This design began as a minibinder of 83 residues directed at a cyanovirin-N domain-containing protein from Alternaria sect. Alternaria.

Target sequence: MKLHFAISCLAIATTTQAASYWCKCTGGSDVDIAGITYSCCSNGVSIPNKGTLTGQFFNKHKDCVVDAGSPLDVTSNSFANCCRGDPRAKLNGAQCNPN

Starting binder: LPEASDEQLAGLADFIREVLREEGLSDADPDSVTVAELRELSREAAPEVREAVYLAAVGESEDVIGMAFLIYNAMLYARRQAQ

In silico complex, binder last:
């Protein structure tokens, strides 16, 4: 119900379904994932037609919390492009999950 | 960027070692972190890394744990390039 609360109970000028996504680079060592996830999070990832999306890095899970202003698959792909593009490691992509 | 002092870099090295020990990164080697590497990064790394080393060394960031991960990743990258 938490994922659906805001949609089903709200007036026409309502909140979105998900408030945030939790994004993390994938496909490398834990050190490389943490460092590059932080880099992508703090510098931001390019969202098509919307510009740069930055986030808040959380050290406990070593992931990046970003606003869910775009669809999950668009956001995840943009984060993945940042992860794959970093020259410091050969990361495979990213995963983003709704909050 | 101004250069951080040797004392500031020594403090940063200790902080990075502590972060690596406490944050549970299974592939980290905290004891391998050296001040000489931090000095080299502060001069020769990409601008993002040089800024992170300086800001973390002088204590001017609220994101210092994340910066520690970035700096250590950059350190490993520099080691790989030197091989």

All structures and binding effects described here were predicted by computer, and none was measured.

The binder presented much of its fourth helix to the target. There, Met67 and Leu70 lay against target Tyr38, Phe69 against target Ala34, Phe57 and Lys62, and Tyr72 and Leu76 against target Val31. Further along, Asn73, Tyr77 and Arg80 met a patch formed by target Asp32, Pro87 and Arg88. Elsewhere on the binder, Glu23 of the first helix paired with target Lys62, the loop from Leu25 to Asp27 ran along target Ser29, Asp30 and Val31, and Glu48 of the third helix reached target Ser39, Asn43 and Arg88. Each variant was made from the working design, meaning the best one so far, and compared with it. Mutations always refer to the binder.

Following S26P, predicted binding to the target was reduced. Ser26, in the binder's loop, had formed a hydrogen bond with target Asp30, whereas proline only grazed that residue. Binder Leu25 also lost its packing against Asp30, although Leu70 gained contact with target Ser39. Proline has neither a hydroxyl nor a backbone NH to offer a carboxylate, which probably made it a poor neighbor for Asp30. Ser26 was retained.

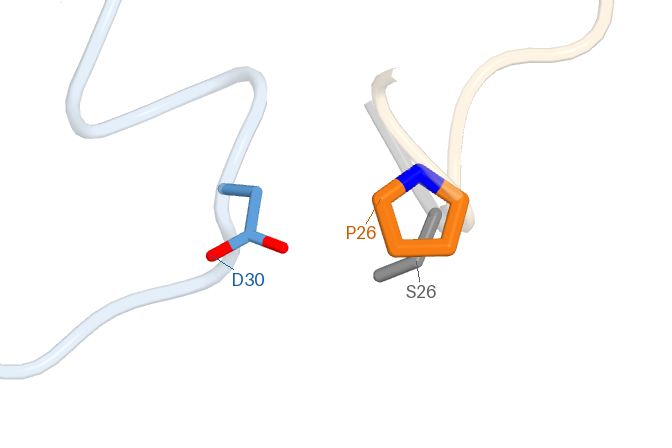
S26P beside target Asp30, with the old side chain in gray, the new one in orange and the target's residues in blue. Dashes in these pictures mark polar contacts in a single prediction; the text counts only contacts that most of the models share.

The modelled interface after G66E was plausibly much less stable. Gly66, in the binder's fourth helix, had lightly brushed target Tyr38 and Phe57, and with glutamate the complex could no longer be placed reliably. A glycine at an interface can matter for the room it leaves. A long, charged side chain may simply not have fitted beside these aromatic rings.

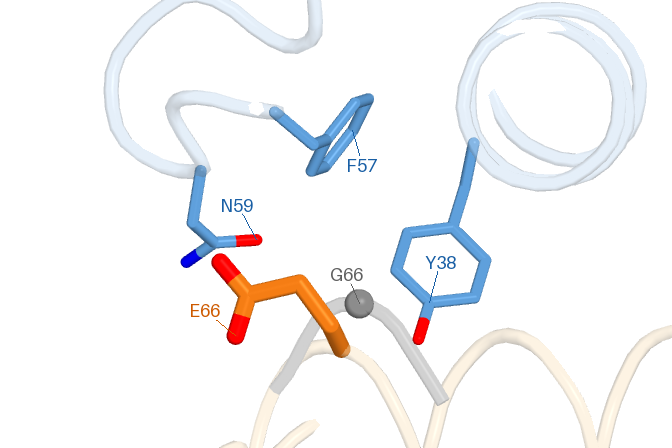
G66E with target Tyr38, Phe57 and Asn59.

Carrying D27L, the binder was expected to attach less firmly. Asp27 had hydrogen-bonded to target Ser29 and to the backbone of target Asp30 and Val31, while also packing against the latter two. Leucine merely rested on Ser29. Binder Ser26 gained a backbone hydrogen bond to Asp30, but Tyr77 lost contact with target Pro87. Although the mutation removed a negative charge close to Asp30, the lost hydrogen bonds were apparently worth more than that relief.

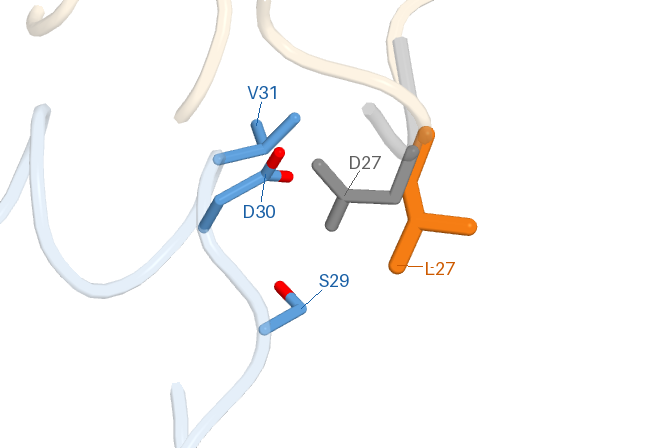
D27L with target Ser29, Asp30 and Val31.

Within the binder, the F69M change sharply decreased predicted affinity. Phe69 had sat among target Ala34, Phe57 and Lys62, and the methionine variant yielded no dependable binding arrangement. Both side chains are hydrophobic, but a flexible methionine lacks the broad, rigid face of a phenyl ring. That shape was probably what suited this site.

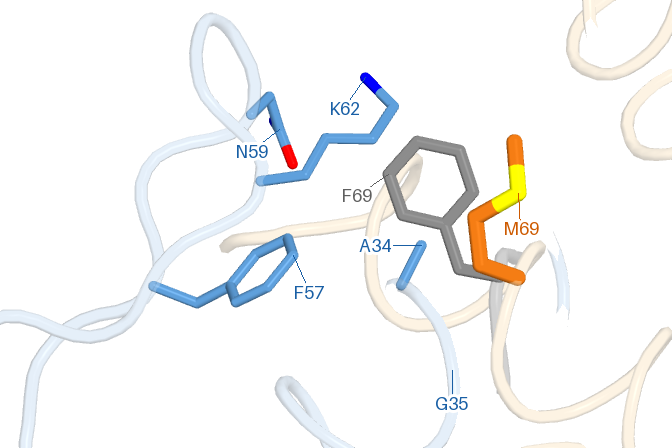
F69M with target Ala34, Gly35, Phe57, Asn59 and Lys62.

For Y72H, the computed outcome against the working design was strongly negative. Tyr72, in the fourth helix, had packed against target Val31, while histidine left the binder's position uncertain. Its smaller, more polar ring may have been a poor cover for the methyl groups of valine.

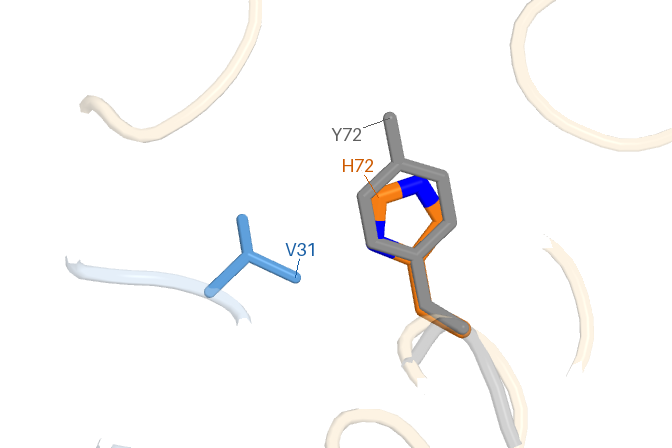
Y72H near target Val31, with the variant laid onto the earlier design's pose.

Following L70T, predicted binding was greatly reduced. Leu70 had leaned on target Tyr38, and no trustworthy complex emerged with threonine. Threonine is shorter, more polar and less comfortable in a helix, so it may have both fallen short of the tyrosine and unsettled the binder's fourth helix.

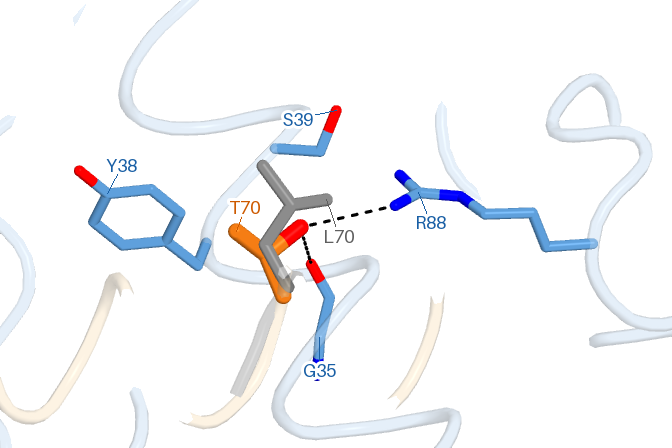
L70T with target Gly35, Tyr38, Ser39 and Arg88.

After Y77M, the modelled interface was plausibly far less stable. Tyr77 had lain against Pro87 and Arg88 in a target loop, whereas the methionine variant had no well-defined placement. Aromatic rings pair well with both proline rings and the flat, charged end of arginine, and methionine probably could not reproduce that fit.

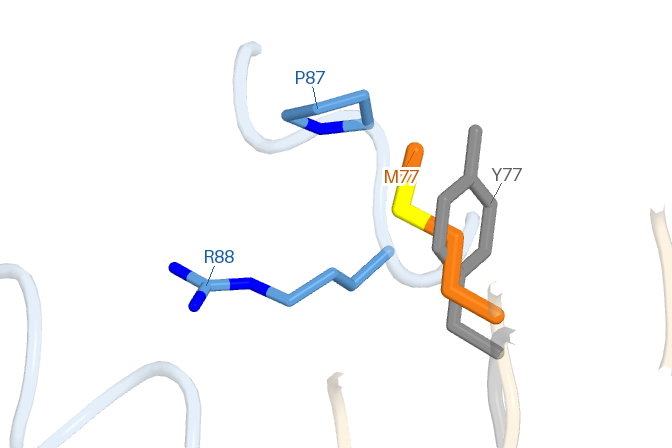
Y77M with target Pro87 and Arg88.

With A74L, the binder was expected to hold the target much less firmly. Ala74, in the fourth helix, had only skimmed target Arg88, and leucine gave no reliable pose. Such a light contact need not mean there is space to fill. The larger side chain may have crowded Arg88 or the binder's own neighboring residues.

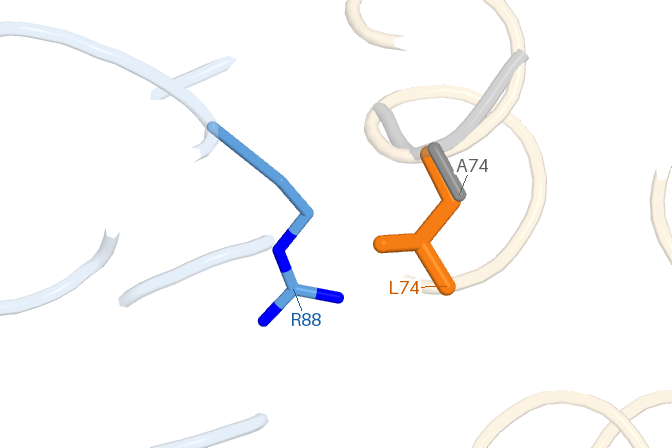
A74L near target Arg88, with the variant laid onto the earlier design's pose.

The A28I change greatly decreased the binder's predicted affinity. Ala28 had made marginal contact with target Val31, and with isoleucine the docking became uncertain. That contact alone hardly explained so large a loss. One possibility is that the branched side chain distorted the loop holding binder Ser26 and Asp27.

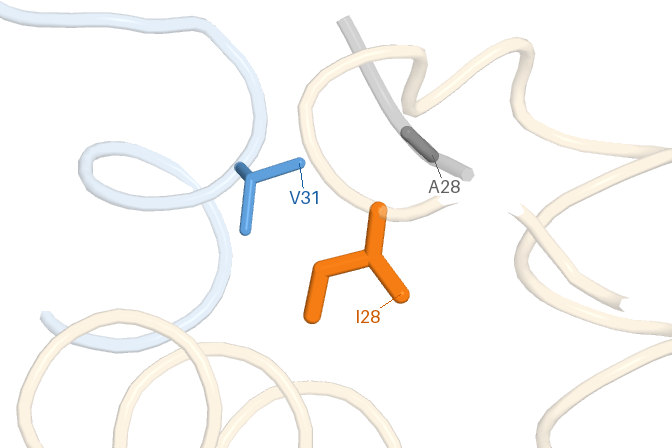
A28I near target Val31, with the variant laid onto the earlier design's pose.

Computed against the working design, D27H/M67F/Y77L was strongly negative for binding. The variant replaced the aspartate bonded to the target's Ser29 to Val31 stretch, the methionine on target Tyr38, and the tyrosine on target Pro87 and Arg88. No convincing complex resulted. Other substitutions at binder positions 27 and 77 had already fared poorly, but no single mutation here could be blamed, and M67F was never tested alone. The starting sequence remained the working design.

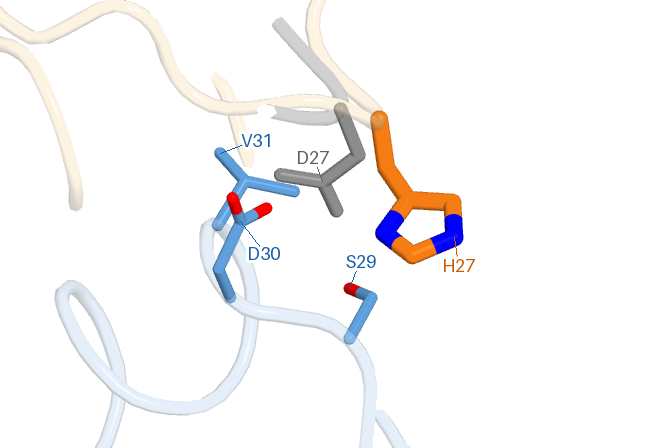
D27H, one of this variant's mutations, with target Ser29, Asp30 and Val31.

Following E48D, predicted binding was enhanced. Like the glutamate before it, Asp48 in the third helix hydrogen-bonded to target Ser39 and Asn43 and formed a salt bridge with target Arg88. Meanwhile, binder Asn73 lost its hydrogen bond and packing with Arg88, and Arg80 lost its salt bridge with target Asp32. The contacts therefore did not explain the gain, though a shorter side chain may have held the same charge in place with less flexibility. E48D was carried forward.

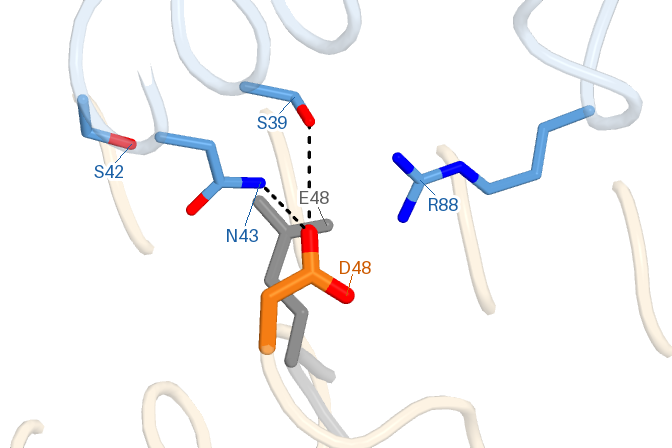
E48D with target Ser39, Ser42, Asn43 and Arg88.

The modelled interface after E23L was plausibly much less stable. Glu23 had formed a salt bridge with target Lys62, and the leucine variant found no settled position on the target. Leucine cannot balance the charge of lysine, which suggested that this pairing helped anchor the binder's first helix.

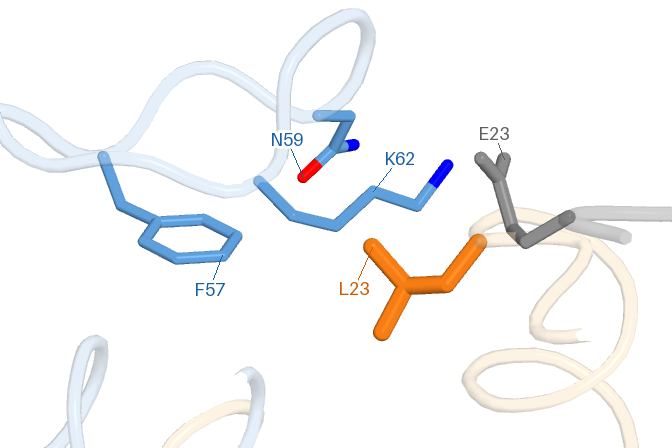
E23L with target Phe57, Asn59 and Lys62.

Carrying L55Q, the binder was expected to attach more firmly. Neither leucine nor glutamine at this position in the third helix made a persistent contact with the target, so the contacts offered no explanation. The polar side chain may have acted indirectly, through the binder's own structure. L55Q joined E48D in the working design.

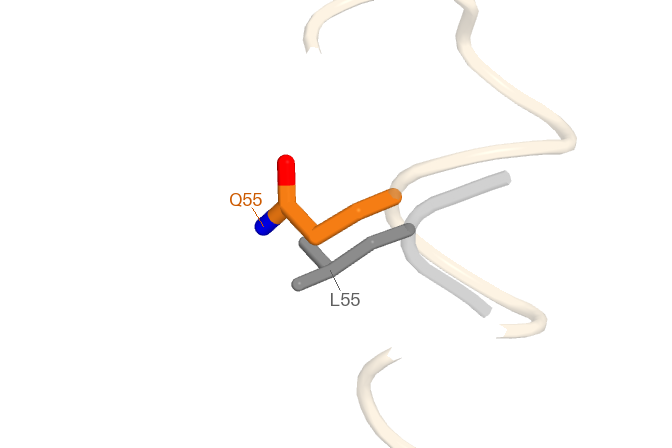
L55Q, with no target residue close enough to be drawn.

Within the binder, the A45G/E51A/N73E changes greatly increased predicted affinity. Position 45, in a loop, and position 51, in the third helix, had no lasting target contact before or after. Asn73 had hydrogen-bonded to target Asp32, whereas Glu73 packed against target Val31, Asp32 and Arg88. Binder Ser26 also gained a backbone hydrogen bond to target Asp30. The longer glutamate may have filled its site better and benefited from the nearby positive charge of Arg88, despite sitting close to the negative Asp32. Because the mutations arrived together, none could be credited individually. All three were carried forward.

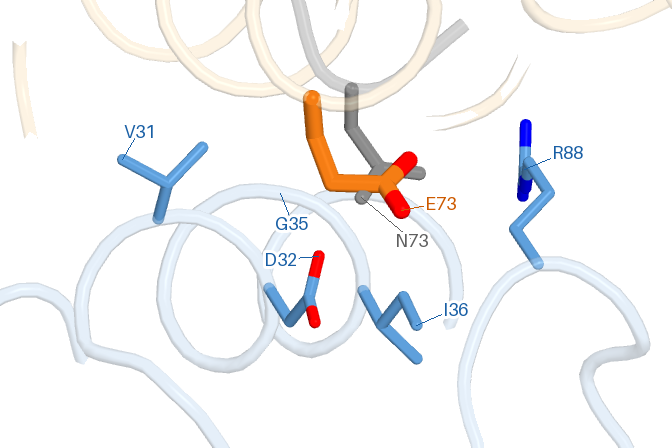
N73E, one of this variant's mutations, with target Val31, Asp32, Gly35, Ile36 and Arg88.

For D48A/E73H/Y77H, the computed outcome was strongly negative. All three original side chains had touched target Arg88, Asp48 through a salt bridge and Glu73 and Tyr77 through packing, and Asp48 had also hydrogen-bonded to target Ser39. The variant could not be docked with any certainty. Removing both acids and the tyrosine probably left the arginine without suitable partners, although their separate effects were not resolved.

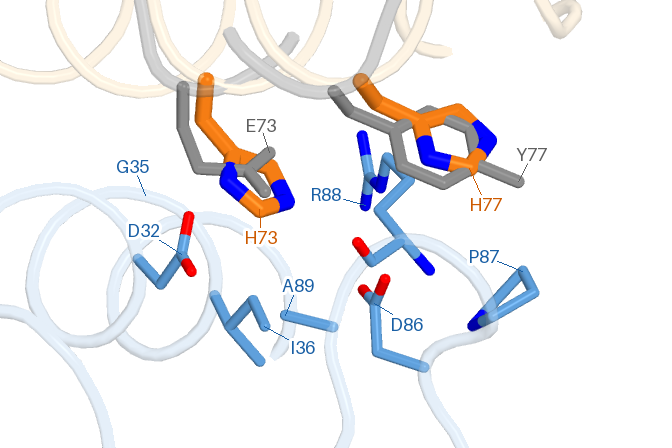
E73H and Y77H with target Asp32, Gly35, Ile36, Asp86, Pro87, Arg88 and Ala89.

Following Y72W, predicted binding was greatly reduced. Tryptophan still packed against target Val31, as tyrosine had. However, binder Ser26 lost its hydrogen bonds to target Asp30, and Leu25 lost contact with target Lys62. The larger ring may have displaced this binder loop. Together with Y72H, the result suggested that position 72 needed a ring of about the size and shape of tyrosine.

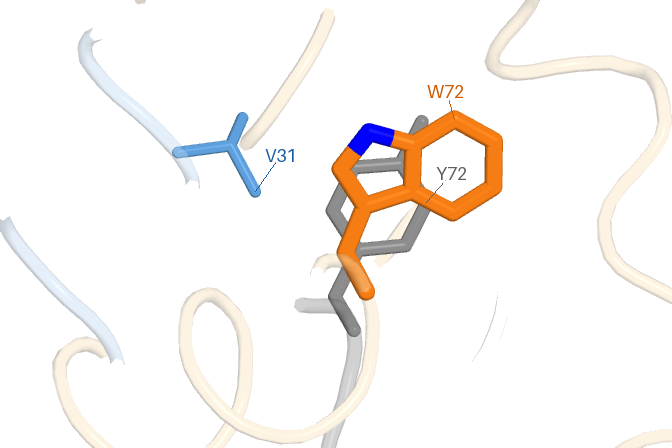
Y72W beside target Val31.

After L70A, the modelled interface was plausibly far less stable. In the working design Leu70 had packed against target Gly35 and Tyr38, while alanine reached only Tyr38. Binder Asp48 lost its links to target Ser39 and Arg88, and Ser26 lost its backbone hydrogen bond to target Asp30, though Glu23 gained packing against target Lys62. Alanine suits a helix well, so the simplest explanation shared with L70T was a loss of hydrophobic bulk. Leu70 was retained.

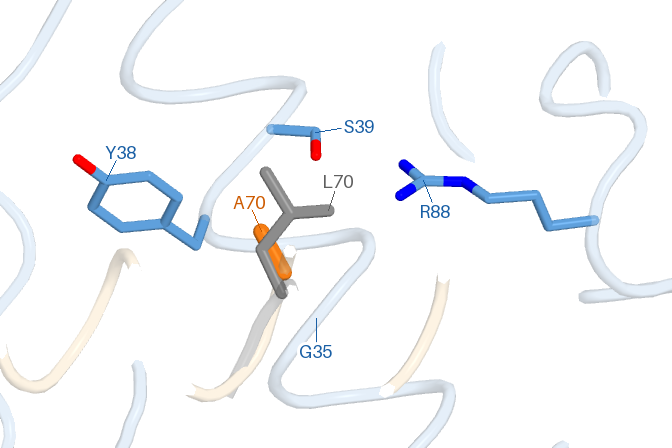
L70A with target Gly35, Tyr38, Ser39 and Arg88.

The best design overall carried A45G/E48D/E51A/L55Q/N73E. It was predicted to bind far better than the starting design, and its interface was modelled with confidence.

Final binder: LPEASDEQLAGLADFIREVLREEGLSDADPDSVTVAELRELSREGAPDVRAAVYQAAVGESEDVIGMAFLIYEAMLYARRQAQ

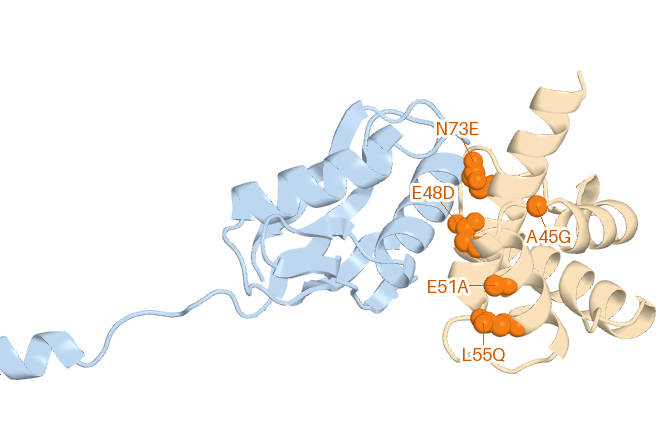
The whole final complex, with the target in pale blue, the binder in pale orange and the side chains that differ from the start as orange spheres.

For this target, the predictions favored a closely fitted hydrophobic face on the binder's fourth helix: phenylalanine at 69 against target Ala34, Phe57 and Lys62, leucine at 70 against target Gly35 and Tyr38, tyrosine at 72 on target Val31, and tyrosine at 77 on target Arg88. Around that face they favored polar anchors, namely binder Glu23 for target Lys62, Ser26 and Asp27 for the target's Ser29 to Val31 stretch, and the short acid Asp48 for target Ser39 and Arg88. Gln55 was preferred away from the interface, while Glu73 was supported only in combination with Gly45 and Ala51. The predictions argued against enlarging binder Gly66, Ala74 or Ala28, shrinking Leu70, exchanging the aromatic rings for the smaller, larger or more flexible side chains tried, and trading hydrogen-bonding or charged anchors for nonpolar residues.